# Fitting an antibody Fv to a plant phytocyanin domain

A glutamine in a target loop met both chains of the starting antibody, offering an amide that can both donate and accept hydrogen bonds. It belonged to the phytocyanin domain of early nodulin-like protein 18 from Arabidopsis thaliana. All structures and binding outcomes here were computed, not measured.

Target: KNYTVGESTGWFDIQERPSANYQKWADSKSFSLGDFLIFNTDSNHSVVQTYDFKTYKDCDYDNNENNDTTEWSAANPSATSPVPVSISVPLVKEGSNYFFSGNYDGEQCKFGQHFMINVTH

Starting Fv: VH: EVQLVQSGAEVKKPGASVKVSCKASGYTVYEGIIHWVRQAPGQGLEWIGGILASLGADIYRRKFQGRVTMTADTSTSTVYMELSSLRSEDTAVYYCARGNDDTVIYWGQGTLVTVSS VL: DVQVTQSPSSLSASVGDRVTITCRSSQSLLRSGGKNALSWYLHKPGKAPQLLIYEASNRASGVPDRFSGSGSGTDFTLTISSLQPEDFATYYCMQSLTPRYTFGQGTKVEIK

Folding the sequences together gives this model.
Amino acid sequence: KNYTVGESTGWFDIQERPSANYQKWADSKSFSLGDFLIFNTDSNHSVVQTYDFKTYKDCDYDNNENNDTTEWSAANPSATSPVPVSISVPLVKEGSNYFFSGNYDGEQCKFGQHFMINVTH
Amino acid sequence: EVQLVQSGAEVKKPGASVKVSCKASGYTVYEGIIHWVRQAPGQGLEWIGGILASLGADIYRRKFQGRVTMTADTSTSTVYMELSSLRSEDTAVYYCARGNDDTVIYWGQGTLVTVSS
Amino acid sequence: DVQVTQSPSSLSASVGDRVTITCRSSQSLLRSGGKNALSWYLHKPGKAPQLLIYEASNRASGVPDRFSGSGSGTDFTLTISSLQPEDFATYYCMQSLTPRYTFGQGTKVEIK
Repeated sequence: KNYTVGESTGWFDIQERPSANYQKWADSKSFSLGDFLIFNTDSNHSVVQTYDFKTYKDCDYDNNENNDTTEWSAANPSATSPVPVSISVPLVKEGSNYFFSGNYDGEQCKFGQHFMINVTH
Repeated sequence: EVQLVQSGAEVKKPGASVKVSCKASGYTVYEGIIHWVRQAPGQGLEWIGGILASLGADIYRRKFQGRVTMTADTSTSTVYMELSSLRSEDTAVYYCARGNDDTVIYWGQGTLVTVSS
Repeated sequence: DVQVTQSPSSLSASVGDRVTITCRSSQSLLRSGGKNALSWYLHKPGKAPQLLIYEASNRASGVPDRFSGSGSGTDFTLTISSLQPEDFATYYCMQSLTPRYTFGQGTKVEIK
């Protein structure tokens, strides 16, 4: 089953879309192993997935010391002309899965571009 | 009509703190980012930071990190900016501002904060 | 942080002159959908700043047609086609691409 993150809001900077609330979206859904998260975004935005709470809490997009953090990117980030992309992330591990933006040295994450889910069965 | 009304002028000594209020009418403070901008005498506009009450998120210009705190009281539609460890160079007119999306449109009337010995 | 730099720092002009102010960003301000996160403001002593142009080229409500904005990416221009007495002020560009917003240093337009 596919879940579109943020629905029509997509995955974008909070300052561009201050009405976005990704955690509220996430809390309304139930997620299972084998489901997919679909991030509709552009080539200038990143999706970081981690299983480590401290990495998520600190928005530490560079930390992969335990091989538990993945940066999903659809294209090279060129600053001149962003293009629409759709990033498909499979849910392959039960328990807490954390997602956040790595943009601007983690500052987008600190300003609210993040969410967590619980994946079952 | 959207209005932002700020608290009155303040005179402070170096080392003190100041807390400026910004009350919104015509919308709620938790639905957009409230920014604070200042202008010291003879200087340009300087962005201080912003708060998005709906997510409990704030962000500050690096030079103010550790000295500035922004808070919101959604029940009164009021945002506060507190600046601590005041110095004479903090003398400025302080503005709160809000816009749609990332565009800043509505501005408060300004609050003069004077820091003098 | 993204820096924006205005040119010139000041200028002297007469009523009726065409005035051009430039703003250069240290990185592209272009977002998806063709929107640039760049605004222009007018500021007079004793008054709150006033939005003139948003998204690089859109005039804000109530702003006269003599004001126009152009440019994309890193290079932006504010043009006043025929300067009026009320236009003597300081003008600022501002980037809002990043979570920490940045103003240019300002351009003071003075009467000759």

Numbering is sequential along each chain. Binder residues are marked heavy or light; unmarked residues, like that glutamine, Q15, are the target's. Each candidate was compared with its parent, the best design so far.

## Heavy G50Y/D102H

Heavy G50 in CDR-H2 grazed F111, and heavy D102 in CDR-H3 shared a backbone hydrogen bond with Q15. The candidate was predicted to perform far worse than the parent. It could not be placed reliably on the target, so no contacts explained the loss.

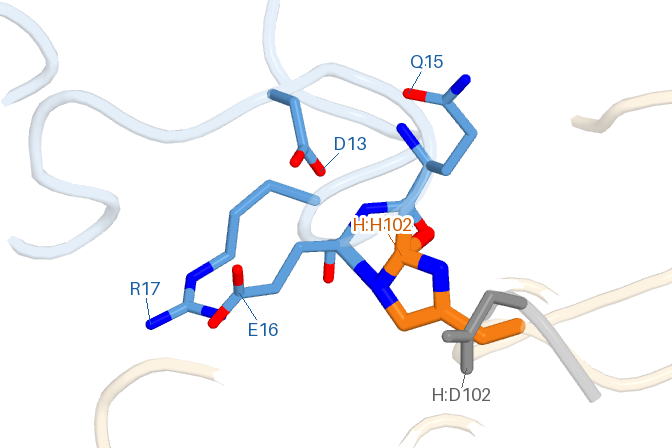
Heavy D102H near Q15 and E16, with the old side chain gray, the new one orange and target residues blue. These views use one predicted model apiece and draw its polar contacts as dashes; the text goes by what most predictions agree on, which may be fewer bonds.

## Heavy S54M/D58M

In CDR-H2, heavy S54 brushed P18 and heavy D58 brushed F111. The mutations probably left modelled binding just as tight, and the parent stayed. Heavy M54 reached S19, while heavy M58 remained marginal, suggesting that the added nonpolar surface found little use.

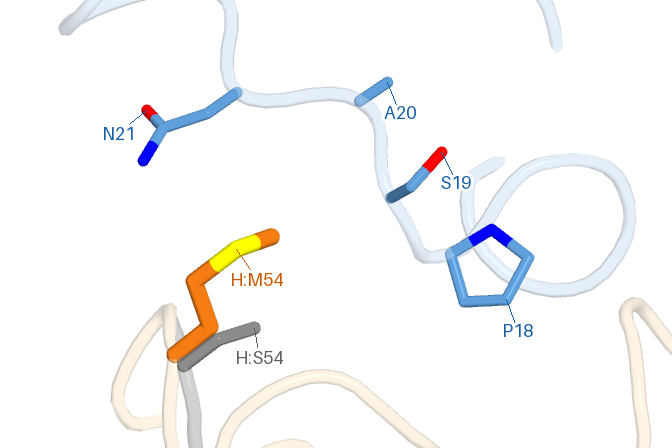
Heavy S54M near P18 and S19.

## Heavy L52V/D101F

Heavy L52 in CDR-H2 rested on P18, while heavy D101 in CDR-H3 skirted Q15, E16 and P18. The pair lowered predicted affinity. Heavy V52 met F111 and heavy F101 covered P18, but heavy D102 lost its bond to Q15, perhaps a poor exchange.

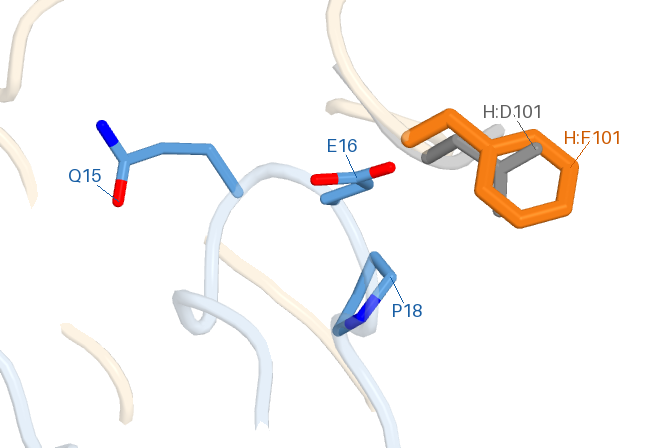
Heavy D101F near Q15, E16 and P18.

## Heavy L55I/D102Y

Heavy L55 in CDR-H2 contacted I14, N21 and G112; heavy D102 bonded to Q15. This form performed far worse in the prediction. Heavy I55 lost G112, and heavy Y102 hydrogen-bonded to D13 and lay against Q15 and E16. The ring may have displaced its neighbours, since the backbone bond disappeared and heavy I33 left Q15 and P18.

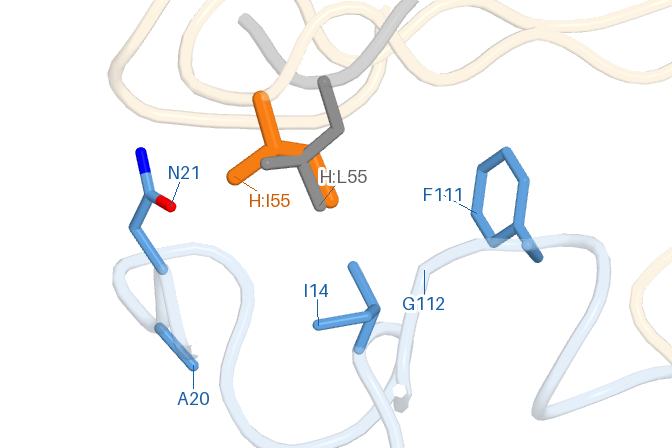
Heavy L55I near I14, N21 and G112.

## Heavy D102S and light S32K

Heavy D102 held the Q15 backbone, and light S32 in CDR-L1 hydrogen-bonded to D42. The candidate was expected to bind far less tightly. No dependable complex emerged to show why.

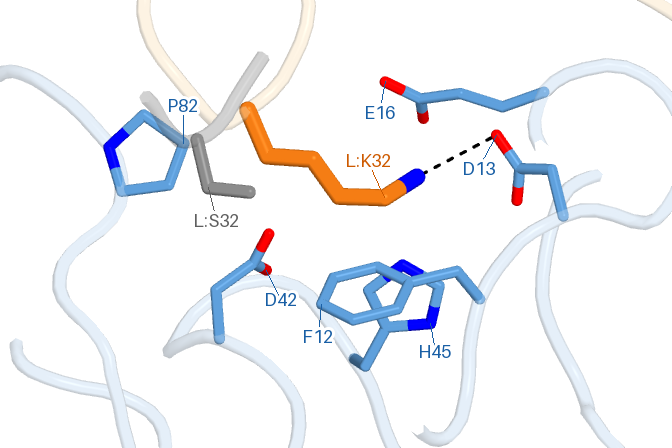
Light S32K near F12, E16 and D42.

## Heavy V29I and light R31L

Heavy V29 in CDR-H1 had no lasting target contact, whereas light R31 in CDR-L1 formed a salt bridge with E16. Computed affinity fell sharply. Losing the charge pair may have mattered, but the binding geometry was too uncertain to tell.

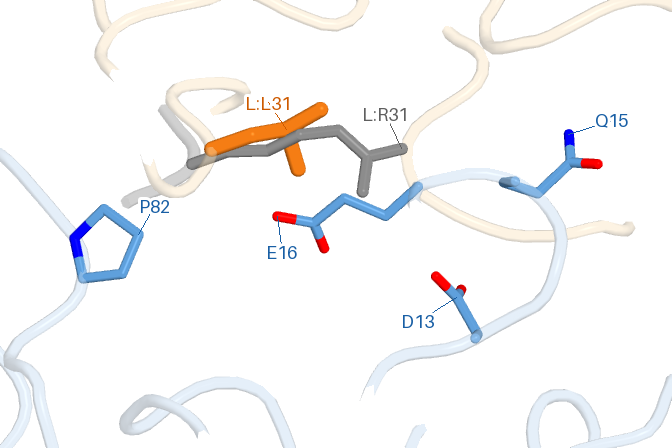
Light R31L near Q15 and E16.

## Light R31F/S96G/P99I

Light R31 paired with E16. In CDR-L3, light S96 grazed Q15 and light P99 lay against Y104, E107 and Q108. The candidate was predicted to outperform the parent and replaced it.

Light F31 packed against Q15 and E16, the light G96 backbone hydrogen-bonded to Q15, and light I99 reached I14, Q15 and F111. Heavy L52 and heavy L55 also settled on F111. Adding glycine and removing proline plausibly let the loop refit around Q15, though no mutation was tested alone.

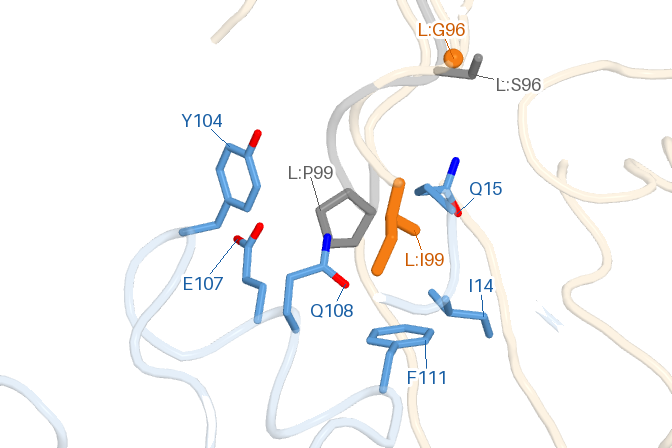
Light S96G/P99I near I14, Q15 and F111.

## Heavy L55F/D58Y and light T98H

Heavy L55 touched F111, heavy D58 held K110 by a salt bridge and a backbone hydrogen bond, and light T98 in CDR-L3 engaged Q15 and Y104. Modelled binding weakened. Light H98 added a hydrogen bond to E107, but heavy F55 shifted to G112 and H114, and heavy Y58 released K110. Loosening the hold on this helical patch probably outweighed the gain.

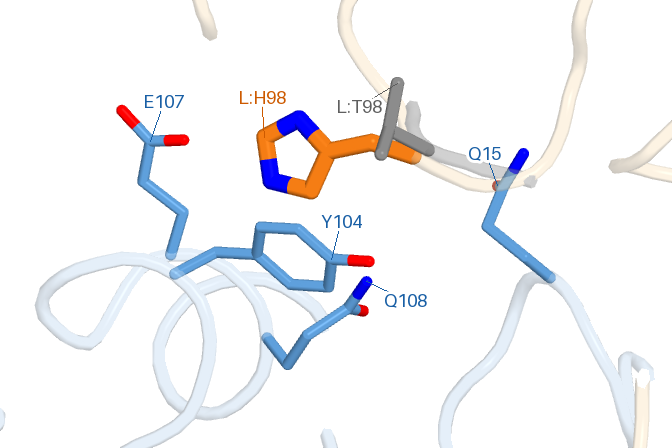
Light T98H near Q15, Y104 and E107.

## Heavy N100D and light F31L/L97F

Heavy N100 in CDR-H3 brushed P18, light F31 covered Q15 and E16, and light L97 in CDR-L3 skirted Q15 and Y104. The mutations reduced predicted affinity. Light L31 kept only E16, and the other two positions stayed peripheral, apparently offering little in return.

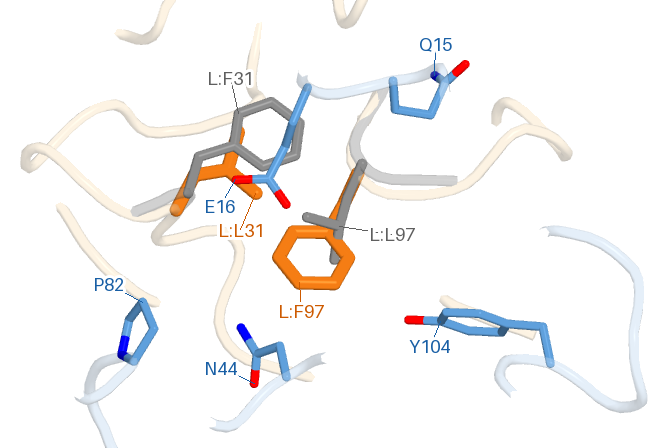
Light F31L/L97F near Q15, E16 and Y104.

## Heavy G99Q and light Y101R

Heavy G99 in CDR-H3 made no steady contact, and light Y101 in CDR-L3 scarcely reached Q15. This form performed better in the model and became the parent. Heavy Q99 hydrogen-bonded to Q15, light R101 stayed marginal, and framework residue heavy R62 gained a salt bridge with D105. Supplying a polar partner for Q15 may have helped, although two backbone bonds to it were lost and neither mutation was isolated.

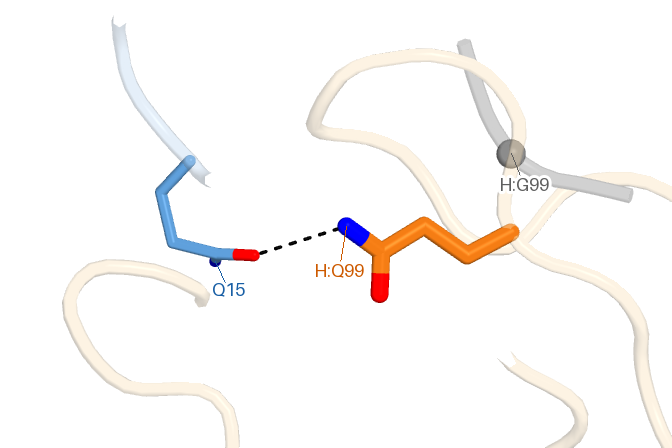
Heavy G99Q near Q15.

## Heavy E31D and light G33S

Neither heavy E31 in CDR-H1 nor light G33 in CDR-L1 consistently touched the target. The candidate was expected to bind slightly more tightly and was carried forward. Heavy D31 stayed clear, and light S33 only grazed E16 and R17. The benefit may have been indirect: light Q27 gained a hydrogen bond to Y104, and light T98 recovered its bond to Q15.

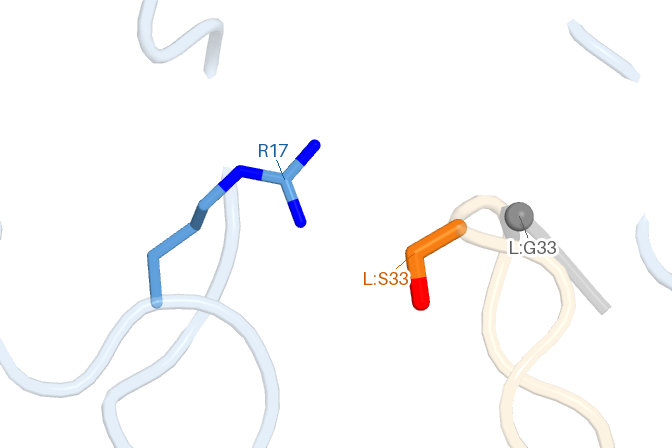
Light G33S near R17.

## Heavy I33L and light F31L

Heavy I33 in CDR-H1 lightly touched I14, Q15 and F111; light F31 covered Q15 and E16. The pair lowered computed affinity. Heavy L33 packed against F111, but light L31 again kept only E16. The hydrogen bonds just gained by light Q27 and light T98 also vanished, possibly contributing.

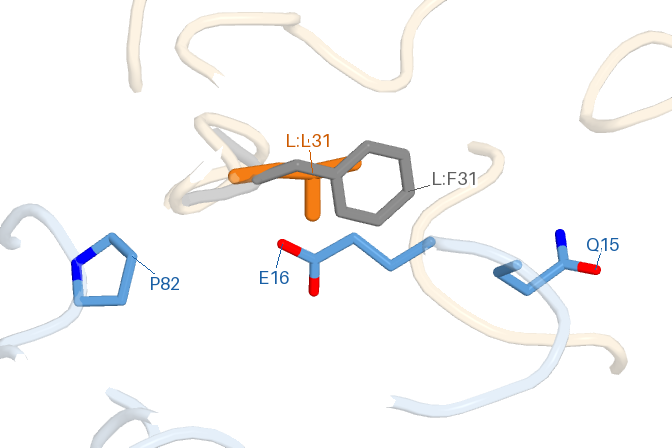
Light F31L near Q15, E16 and P82.

## Heavy I33T and light S28W/G96N

Heavy I33 skirted I14, Q15 and F111, light S28 in CDR-L1 engaged S78 and A79, and light G96 bonded to Q15. Predicted performance was on a par with the parent, which was retained. Heavy T33 only grazed F111, while light W28 spread across A79 to P82. Both light positions kept their backbone hydrogen bonds, which perhaps mattered more than side-chain size.

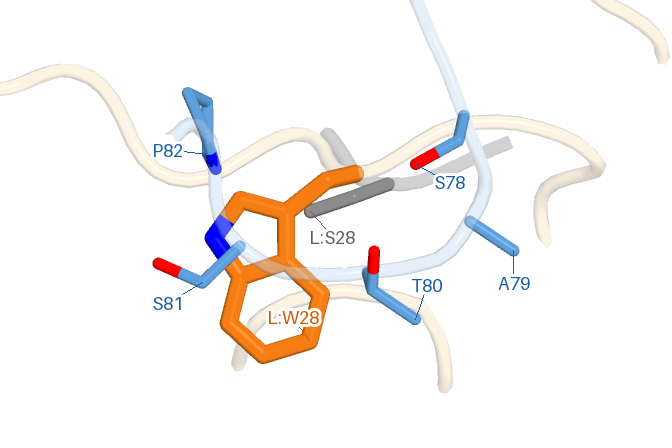
Light S28W beside the loop from S78 to P82.

## Heavy D102Q and light S28I/T98D

Heavy D102 by now only brushed Q15, light S28 bonded to the S78 backbone, and light T98 engaged Q15 and Y104. The candidate was predicted to bind less tightly. Heavy Q102 packed against Q15, but light I28 lost the S78 bond and light D98 put a negative charge near E107. Either could have been costly.

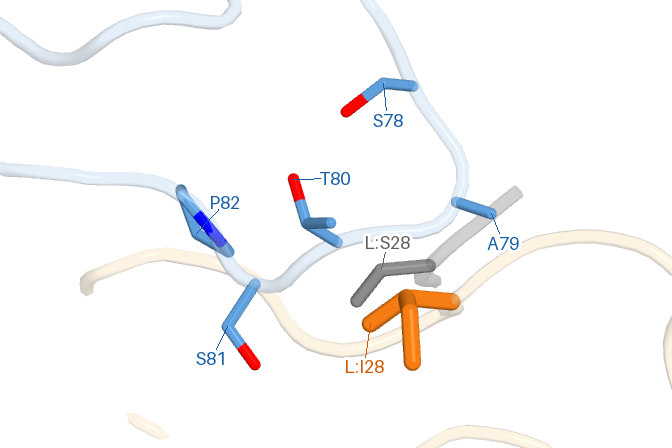
Light S28I near S78, A79 and T80.

## Heavy L52F/L55Q

Both CDR-H2 leucines rested on F111. Replacing them left computed affinity about unchanged, and the parent stayed. Heavy F52 spanned I14 and F111, perhaps offsetting the withdrawal of polar heavy Q55 from F111.

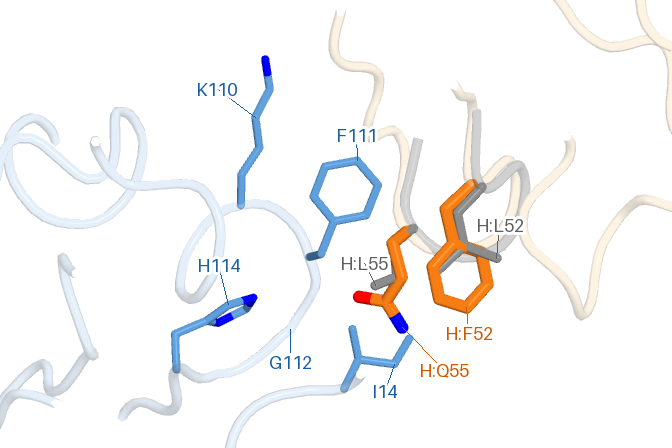
Heavy L52F/L55Q near I14, F111 and G112.

## Heavy Q99T and light Q27I/F31N

Heavy Q99 hydrogen-bonded to Q15, light Q27 in CDR-L1 did so to Y104, and light F31 covered Q15 and E16. This form roughly matched the parent in the prediction and was not adopted. Heavy T99 lost contact, light I27 moved to P77 and S78, and light N31 kept only E16. New hydrogen bonds from light S33 to R17 and light L97 to Q15 may have compensated.

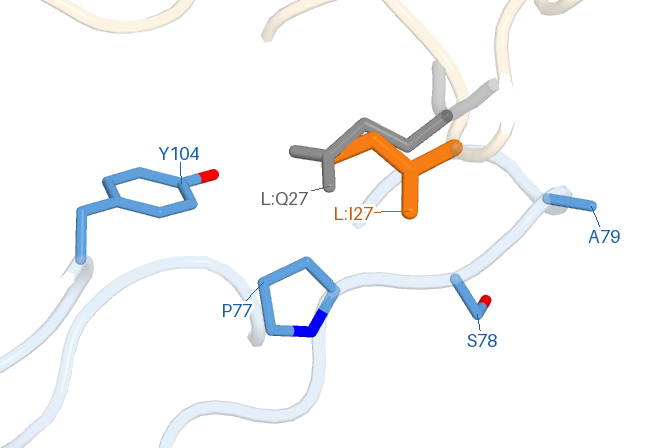
Light Q27I near P77, S78 and Y104.

## Heavy E31D/G99Q and light R31F/G33S/S96G/P99I/Y101R

These accumulated mutations gave the best design, predicted to bind far better than the starting Fv.

Final Fv: VH: EVQLVQSGAEVKKPGASVKVSCKASGYTVYDGIIHWVRQAPGQGLEWIGGILASLGADIYRRKFQGRVTMTADTSTSTVYMELSSLRSEDTAVYYCARQNDDTVIYWGQGTLVTVSS VL: DVQVTQSPSSLSASVGDRVTITCRSSQSLLFSSGKNALSWYLHKPGKAPQLLIYEASNRASGVPDRFSGSGSGTDFTLTISSLQPEDFATYYCMQGLTIRRTFGQGTKVEIK

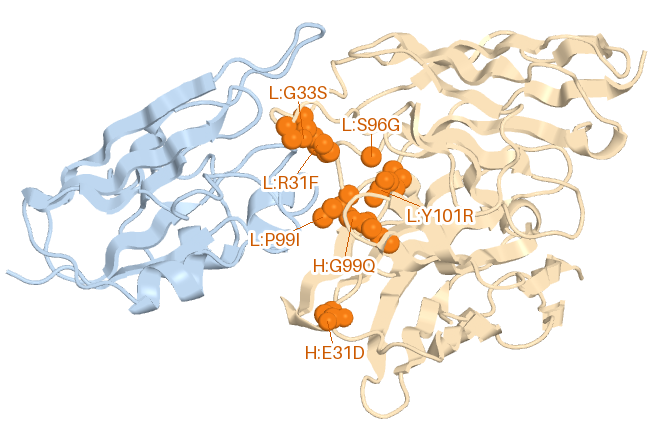
The final complex, with the target pale blue, the binder pale orange and the changed side chains as orange spheres.

## What the target asked of a binder

The predictions favored surrounding Q15 with hydrogen-bond partners and packing: an amide at heavy 99, backbone bonds at light 96 and light 98, isoleucine at light 99 and phenylalanine at light 31. Other arrangements were possible, since one candidate replaced both the amide and the ring without net loss.

Around F111 they favored nonpolar side chains at heavy 52, 55, 57 and 59, flanked by an acid at heavy 58 for K110 and a base at heavy 62 for D105. Small polar residues sufficed at light 28 and light 32 to bond with S78 and D42.

They disfavored every candidate that replaced heavy D102 or put leucine at light 31, as well as those that traded the K110 salt bridge for a ring or added an acid beside E107. Because mutations always came in groups, these cautions apply most firmly to the combinations tried.